# Fitting an antibody to a helical face of TonB

A lone phenylalanine sits among the lysines and acidic residues of a mostly helical surface. That surface belongs to our target, the energy transducer TonB from Empedobacter, and our binder is an antibody Fv. Every structure and binding effect we discuss comes from prediction rather than measurement.

Here is the target: MKRLILISGIFLSQFLFAQKIYTKNQVDKEPTFSACNNRIDEQCFSKKLISELTKKLSDFLVTLPKGVYKSTINFTINEDGKFTNYKYSGNKKLGEESVNALKIIMLKQEKNKVKVIPANIKGKAVKMSYSLPVNIKIDA

And here is the starting antibody: VH: EVQLVESGGGLVQPGKSLKLSCEASGFTFSEYLMHWVRQAPGRGLESVAYINYDGSKIKYADAVKGRFTVSRDNAKNLLFLQMNILKSEDTAMYYCAREYGRPLYWGQGTMVTVSS VL: DIQMTQSPSSLPASLGDRVTINCQASQDTDYRINWYQQKPGKAPKLLIYYGIELADGVPSRFSGSGSGRDSSFTISSLESEDIGSYYCQQQDVLKITFGPGTKLEIK

Structure prediction before any mutation:
Amino acid sequence: MKRLILISGIFLSQFLFAQKIYTKNQVDKEPTFSACNNRIDEQCFSKKLISELTKKLSDFLVTLPKGVYKSTINFTINEDGKFTNYKYSGNKKLGEESVNALKIIMLKQEKNKVKVIPANIKGKAVKMSYSLPVNIKIDA
Amino acid sequence: EVQLVESGGGLVQPGKSLKLSCEASGFTFSEYLMHWVRQAPGRGLESVAYINYDGSKIKYADAVKGRFTVSRDNAKNLLFLQMNILKSEDTAMYYCAREYGRPLYWGQGTMVTVSS
Amino acid sequence: DIQMTQSPSSLPASLGDRVTINCQASQDTDYRINWYQQKPGKAPKLLIYYGIELADGVPSRFSGSGSGRDSSFTISSLESEDIGSYYCQQQDVLKITFGPGTKLEIK
């Protein structure tokens, strides 16, 4: 009887600790690329991510008629720096292409010296949610 | 269920014309890029034509430029391939294909045979 | 133009074998490689997209891998229903290119 109660308590504690996902306001350091390590510019991560995304989207953008296309991409940056739990809102095609492009960026990170350093709290890596707006205007 | 059904194939003499159709159902046709892909007997796959969502952007294989015309009718969910000045090397199974997140979803094909 | 090669062009294999088909592109594909199966007399069917993603309803014995200019497709344990031709495809929207195909035959 008493030993069964102890086992249940241990299992509950382990499950609770495994599922926390933080926001940027809850972490001590936000995620960044390893190549940004020597930069003071706190926009280095977002600028490089946008630059890589724009490269991957270029062929897709050629297909679009004139117009304004907006999507927001949401994902989790895990303790190992990998992106997971991709979701999008807004334009379906832009959202789908942007998610696929981000997946490709992550597949190439180790080979292109584009490694993601995860968010941390007091030096300990944590999961963090990230929101990326993607706004495209096609003039021709 | 997503469906693409090609029609209009057949036996035709060199120099003549033929128009292929592809009827789409089970998805919002106007939101997808469309392709024609052909396969000569015993040969591999060859892209023939591409058309974007509203027909404002079109590309052809070099072998068919000036002879083939791709078009679409989004109100009727139809893709067309007008084939003029047919040659024996145009003999192939012609597939309609929808581009979904870059991979292609294929119809069953319609056979075109160009022979004297 | 992007050029694609596949090896081998013909692949005789026994049931239960692990088989691998290789695809090489003249330029970096950026993991935008799709794999299609074409059974005799049928239209091509998508198996793998973006180099590694398994299409819906495709058995888990199929997998893809590779990066840059080199991609591979693997069947972990060959079954009789796997007879057919296999094509890799590099998909640039303006320049769709297929590999020449690999004919997989059960001995």

HC and LC mark the antibody's heavy and light chains, and residues without either label belong to the target. Numbering is sequential along each chain. Each mutant is made from the best design so far, which we call the template.

## The HC CDR3 loop and its neighbours

We begin with HC glycine 101 to leucine, where the glycine only grazes Glu97 and Asn100. The mutant is superior by the score and becomes the template. The leucine rests against Glu96 and Glu97, and HC Arg102 gains a salt bridge to Asp59. The added side chain probably fills space that glycine leaves empty.

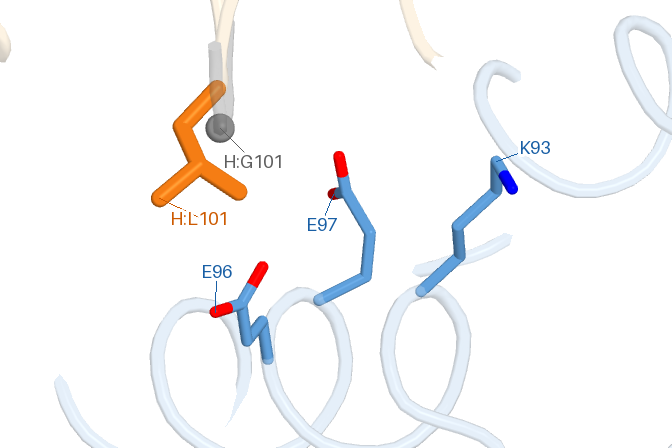
HC glycine 101 to leucine beside Lys93, Glu96 and Glu97, with the old side chain gray, the new one orange and target residues blue. The close-ups each come from a single predicted structure, whose polar contacts are dashed; the description keeps to bonds found in a majority of the models.

Next door, HC arginine 102 to phenylalanine replaces a residue that pairs with both Asp59 and Glu97. By the score, this is inferior. The ring finds no lasting contact, and although LC Arg32 picks up Glu97, the lost bridges seem to go partly uncompensated.

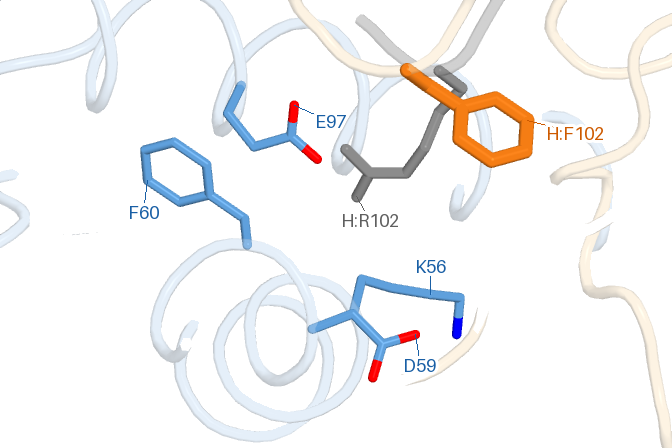
HC arginine 102 to phenylalanine, near Asp59, Phe60 and Glu97.

Now take HC leucine 33 to valine, HC asparagine 52 to phenylalanine, HC tyrosine 53 to histidine and HC arginine 102 to asparagine. The first three originals meet Thr63, the tyrosine also touches Lys93, and the arginine holds its two acids. The result is far inferior by the score. No reliable binding arrangement emerges, so we cannot assign blame.

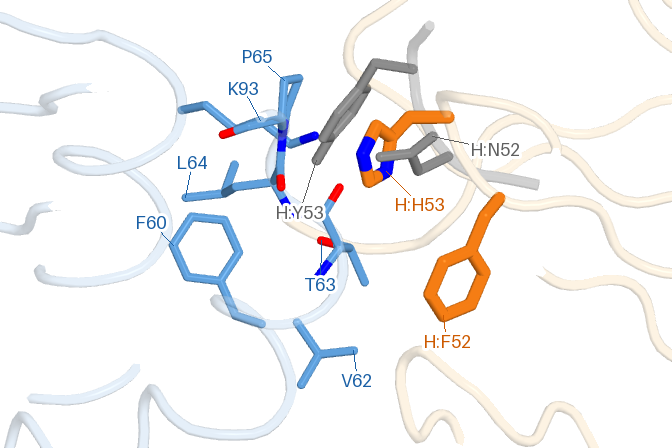
HC tyrosine 53 to histidine and HC asparagine 52 to phenylalanine, around Val62, Thr63 and Pro65.

HC aspartate 54 to isoleucine alters a contact with Pro65, and comes with HC arginine 102 to aspartate, opposite Asp59 and Glu97. This pair proves far inferior, leaving the antibody's placement uncertain. An acid facing two acids plausibly causes repulsion, though that substitution is not tested alone.

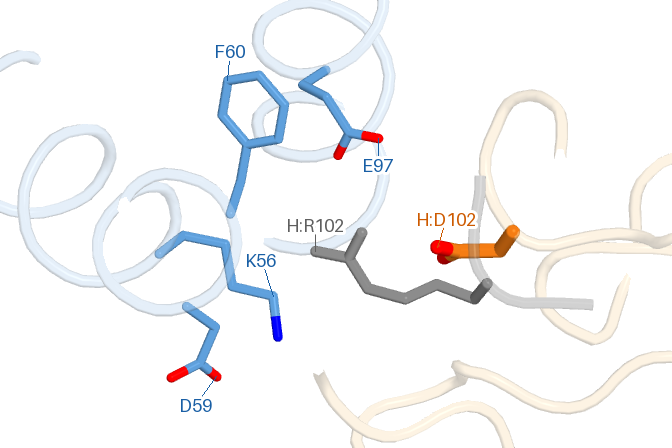
HC arginine 102 to aspartate, with Asp59 and Glu97.

We then combine HC arginine 102 to asparagine with LC arginine 32 to lysine. Both arginines pair with Asp59; the first also reaches Glu97, the second the backbone of Lys56. The score is about level, and the template stays. The asparagine makes no steady contact, but the lysine keeps Asp59 and LC Tyr50 gains Ile104. Apparently the HC Arg102 bridges are dispensable in some settings.

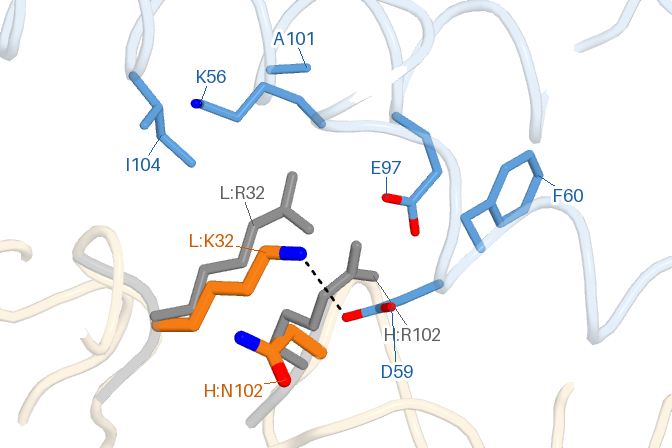
LC arginine 32 to lysine and HC arginine 102 to asparagine, near Lys56, Asp59 and Glu97.

LC arginine 32 to lysine returns with HC arginine 102 to tyrosine, HC tyrosine 100 to serine and LC aspartate 30 to tryptophan. Besides the arginine contacts just described, HC Tyr100 hydrogen-bonds to Glu96, and LC Asp30 bridges Lys56 and Lys108. We get a far inferior mutant with no trustworthy model of the complex. Perhaps too many polar contacts go at once.

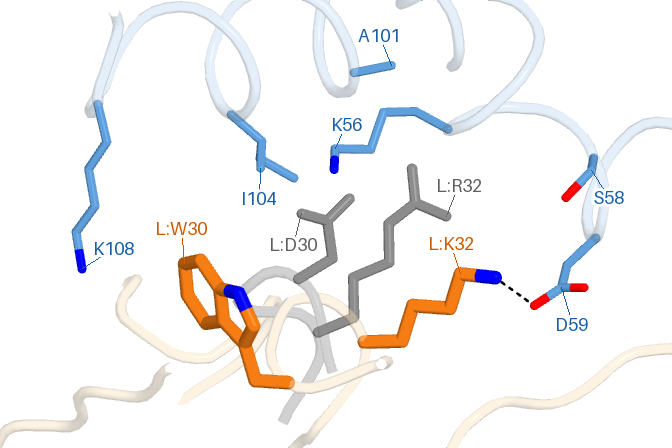
LC aspartate 30 to tryptophan and LC arginine 32 to lysine, beside Lys56, Asp59 and Lys108.

## The CDR2 loops of both chains

Consider HC asparagine 52 to phenylalanine, HC tyrosine 53 to histidine, HC lysine 57 to arginine and LC glutamate 53 to phenylalanine. The asparagine bonds to the Thr63 backbone, the tyrosine touches Thr63 and Lys93, and the lysine bonds to the backbones of Val62, Leu64 and Ala140. The glutamate has no regular partner. This mutant is far superior by the score, and all four substitutions enter the template.

The antibody shifts position. HC Phe52 meets Val62, HC His53 meets Pro65, HC Arg57 merely brushes Val62, and LC Phe53 lies across Asn100, Lys103 and Ile104. HC Glu31, HC Tyr32 and HC Tyr100 gather around Lys93, while a few contacts lapse, including the bridge from HC Arg102 to Asp59. New aromatic packing probably helps, but no single substitution earns the credit, and two of them also appeared in a far inferior mutant.

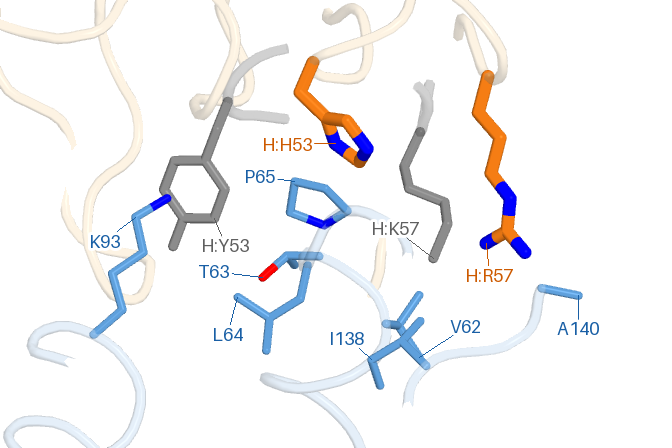
HC tyrosine 53 to histidine and HC lysine 57 to arginine, around Val62, Thr63, Leu64 and Pro65.

Next come HC phenylalanine 52 to arginine, HC tyrosine 100 to threonine, LC tyrosine 50 to arginine and LC phenylalanine 53 to leucine. The HC rings cover Val62, Lys93 and Glu96; the LC rings cover Lys56, Asn100, Lys103 and Ile104. By the score the mutant is far inferior, and its docking is unresolved. Removing four rings likely strips away too much packing.

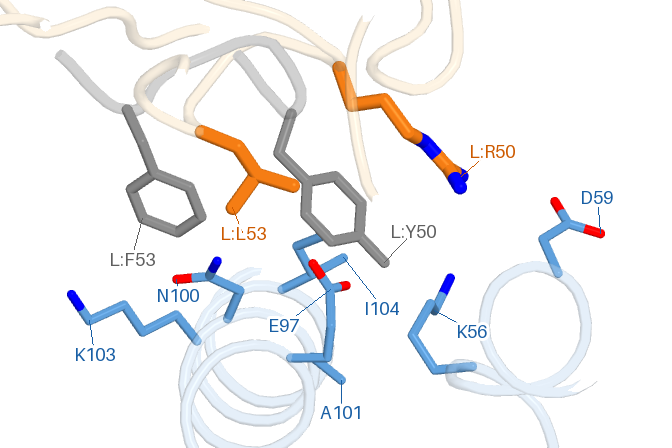
LC tyrosine 50 to arginine and LC phenylalanine 53 to leucine, near Asn100, Lys103 and Ile104.

## The LC CDR3 loop

LC aspartate 92 to leucine replaces an acid close to Asp59, while LC valine 93 to threonine changes a residue touching Asp59 and Val62. Together they are inferior. The leucine hardly reaches Asp59 and the threonine loses hold, suggesting that lost packing outweighs any relief from charge repulsion.

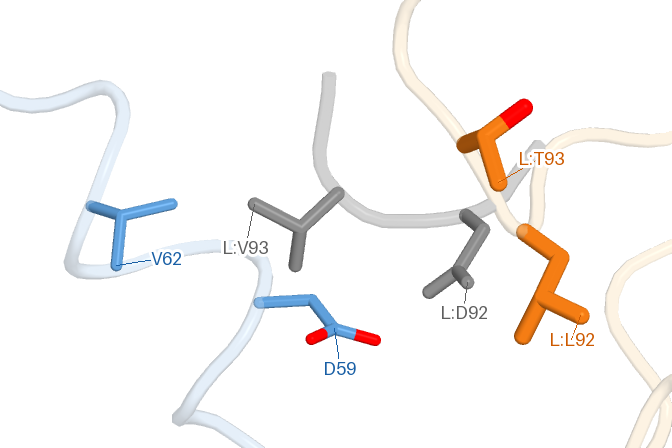
LC valine 93 to threonine and LC aspartate 92 to leucine, with Asp59 and Val62.

What about LC lysine 95 to leucine, at a position with no sustained target contact? The score puts it far inferior. The leucine makes no such contact either. Elsewhere the HC gains some contacts and loses others, including packing on Phe60 and Lys93, but these do not clearly explain so large a drop.

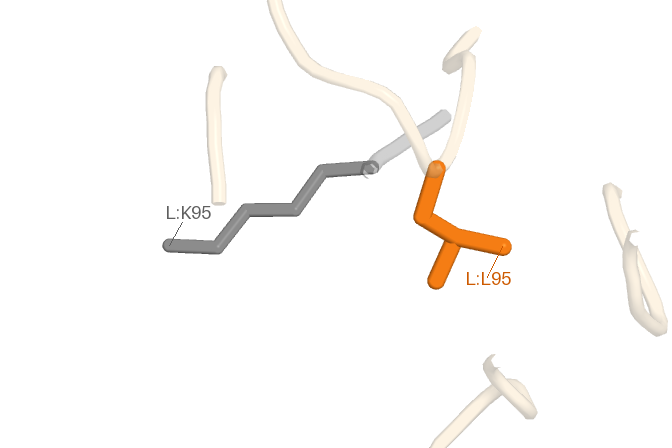
LC lysine 95 to leucine, with no target residue close enough to draw.

## Around the helix bearing Lys93 and Glu96

HC tyrosine 100 to glutamine replaces a ring that lies against Lys93 and Glu96 and hydrogen-bonds to the latter. This substitution alone is far inferior by the score. Glutamine holds neither residue, so a polar group without the ring seems insufficient.

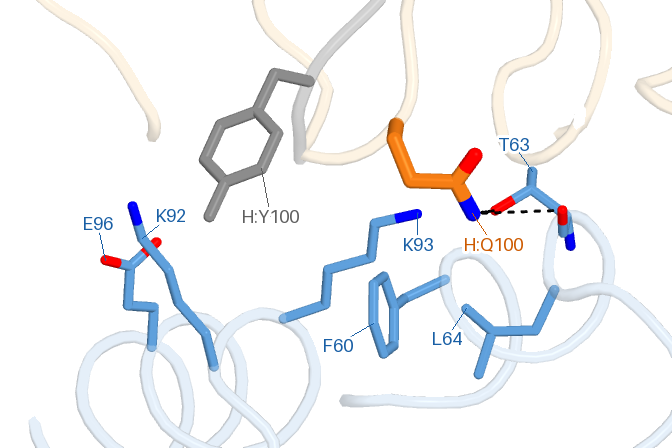
HC tyrosine 100 to glutamine, beside Lys92, Lys93 and Glu96.

Another mutant carries HC leucine 101 to methionine, HC arginine 102 to glutamate, LC tyrosine 50 to valine and LC phenylalanine 53 to glutamate. The leucine touches Phe60, Lys93 and Glu96, the arginine pairs with Glu97, and the rings share Asn100 and Ile104. It comes out far inferior, with no dependable arrangement. Lost rings and a new acid near Glu97 could both contribute.

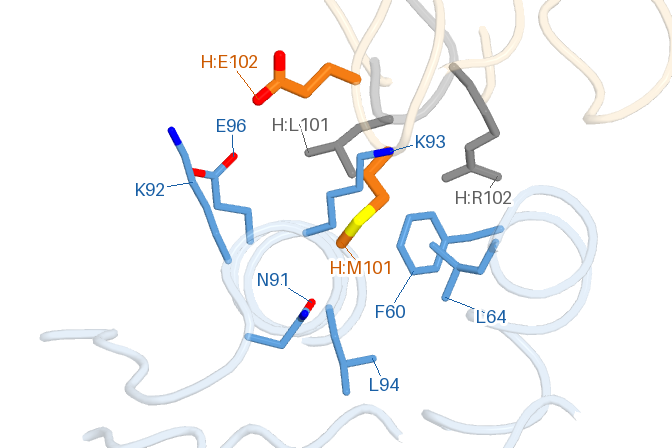
HC leucine 101 to methionine and HC arginine 102 to glutamate, laid onto the template's pose near Phe60, Lys93 and Glu96.

HC proline 103 to arginine and LC alanine 55 to glutamate change two residues without steady target partners. The pair is superior by the score, and both carry forward. HC Arg103 forms a salt bridge with Glu96, while HC Phe52 and HC His53 gain contacts with Thr63. The bridge is a plausible cause, although LC Glu55, still without a target partner, may help indirectly.

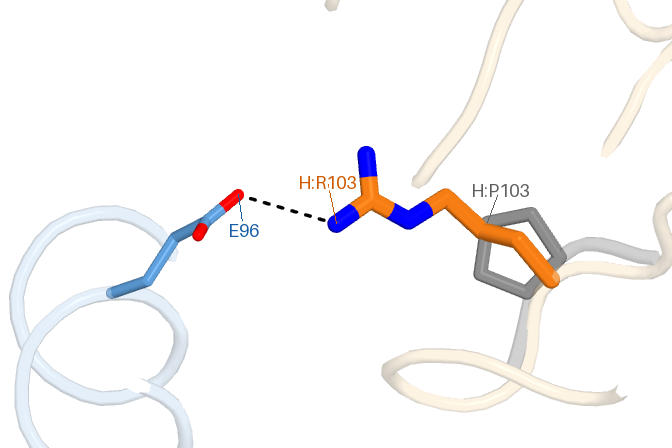
HC proline 103 to arginine, with Glu96.

Now we pair HC tyrosine 100 to tryptophan, at Lys93 and Glu96, with LC phenylalanine 53 to leucine, at Asn100, Lys103 and Ile104. The outcome is inferior. Tryptophan keeps the tyrosine's contacts and adds Lys92, but HC Glu31 and HC Tyr32 release Lys93, and the leucine misses Ile104. Either the larger ring or the smaller leucine could be responsible.

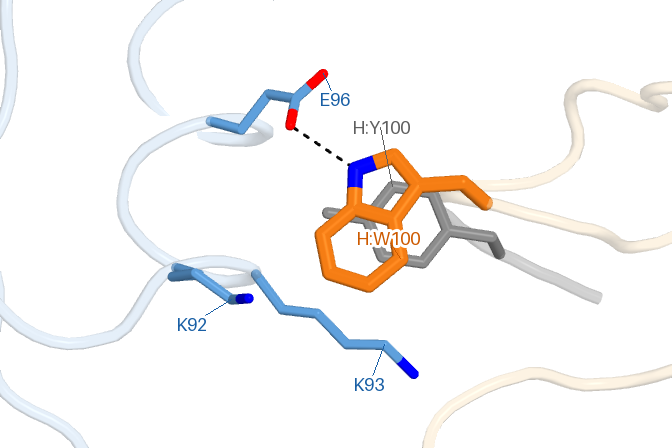
HC tyrosine 100 to tryptophan, near Lys92, Lys93 and Glu96.

We revisit HC arginine 102 to phenylalanine, with the arginine now resting on Thr63. The score is essentially unchanged, so the template keeps arginine. The ring settles against Asp59 and Phe60. Unlike before, it finds packing and sacrifices no salt bridge, which probably explains the difference.

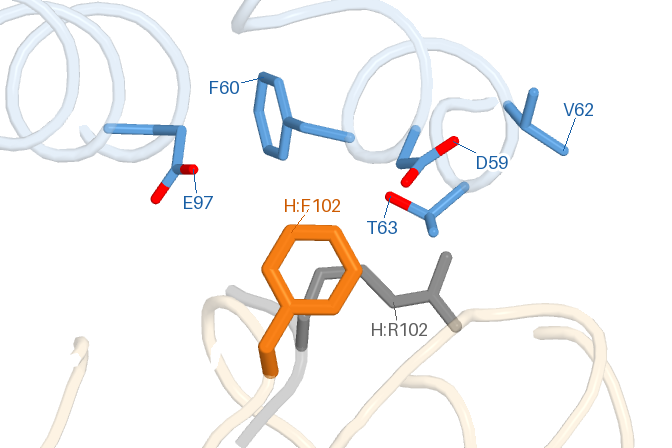
HC arginine 102 to phenylalanine, among Asp59, Phe60 and Thr63.

Take HC tyrosine 32 to aspartate, HC leucine 101 to asparagine, LC aspartate 30 to leucine and LC tyrosine 49 to aspartate. Both HC originals touch Lys93, the leucine also meeting Phe60 and Glu96. LC Asp30 bridges Lys56 and Lys108, and LC Tyr49 skims Asn100. By the score, this mutant is inferior. Both new HC residues make polar contacts with Lys93, and LC Asp49 still only skims Asn100, but LC Leu30 loses both lysines. That loss may outweigh the gains.

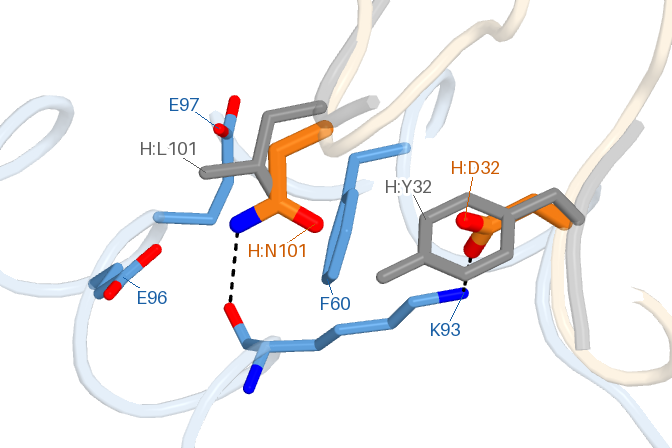
HC leucine 101 to asparagine and HC tyrosine 32 to aspartate, beside Phe60, Lys93 and Glu96.

## The whole interface

The best design combines HC Phe52, HC His53, HC Arg57, HC Leu101, HC Arg103, LC Phe53 and LC Glu55. It is far superior to the start by the score, and its interface is predicted with confidence.

Here is its sequence: VH: EVQLVESGGGLVQPGKSLKLSCEASGFTFSEYLMHWVRQAPGRGLESVAYIFHDGSRIKYADAVKGRFTVSRDNAKNLLFLQMNILKSEDTAMYYCAREYLRRLYWGQGTMVTVSS VL: DIQMTQSPSSLPASLGDRVTINCQASQDTDYRINWYQQKPGKAPKLLIYYGIFLEDGVPSRFSGSGSGRDSSFTISSLESEDIGSYYCQQQDVLKITFGPGTKLEIK

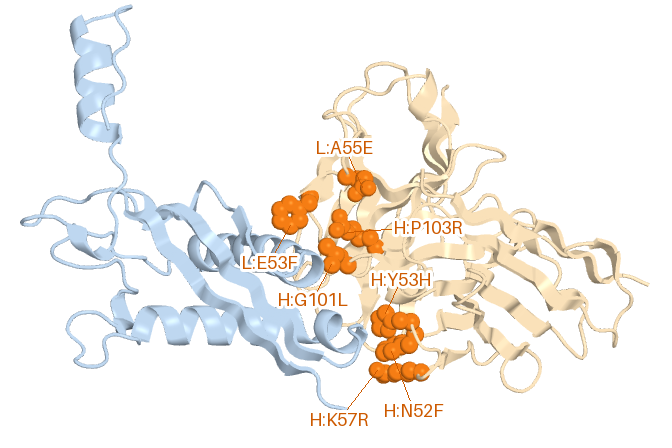
The final complex, with the target pale blue, the antibody pale orange and side chains that differ from the start as orange spheres.

So what does this target want? The predictions most clearly favor tyrosine at HC 100 and leucine at HC 101, which together cover Phe60, Lys93 and Glu96. With evidence only from combined substitutions, they favor rings at HC 52 and HC 53 along Val62 to Pro65, rings at LC 50 and LC 53 over Asn100 and Ile104, and a small nonpolar residue at LC 93. Complementary charges surround this packing: HC Arg103 meets Glu96, LC Asp30 meets Lys56 and Lys108, and a basic residue at LC 32 meets Asp59.

HC 102 is more permissive, depending on its surroundings, though both mutants with an acid there fare badly. The predictions also argue against trading contact rings for small or polar side chains, and against leucine in place of LC Lys95, a residue that appears to matter without steadily touching the target.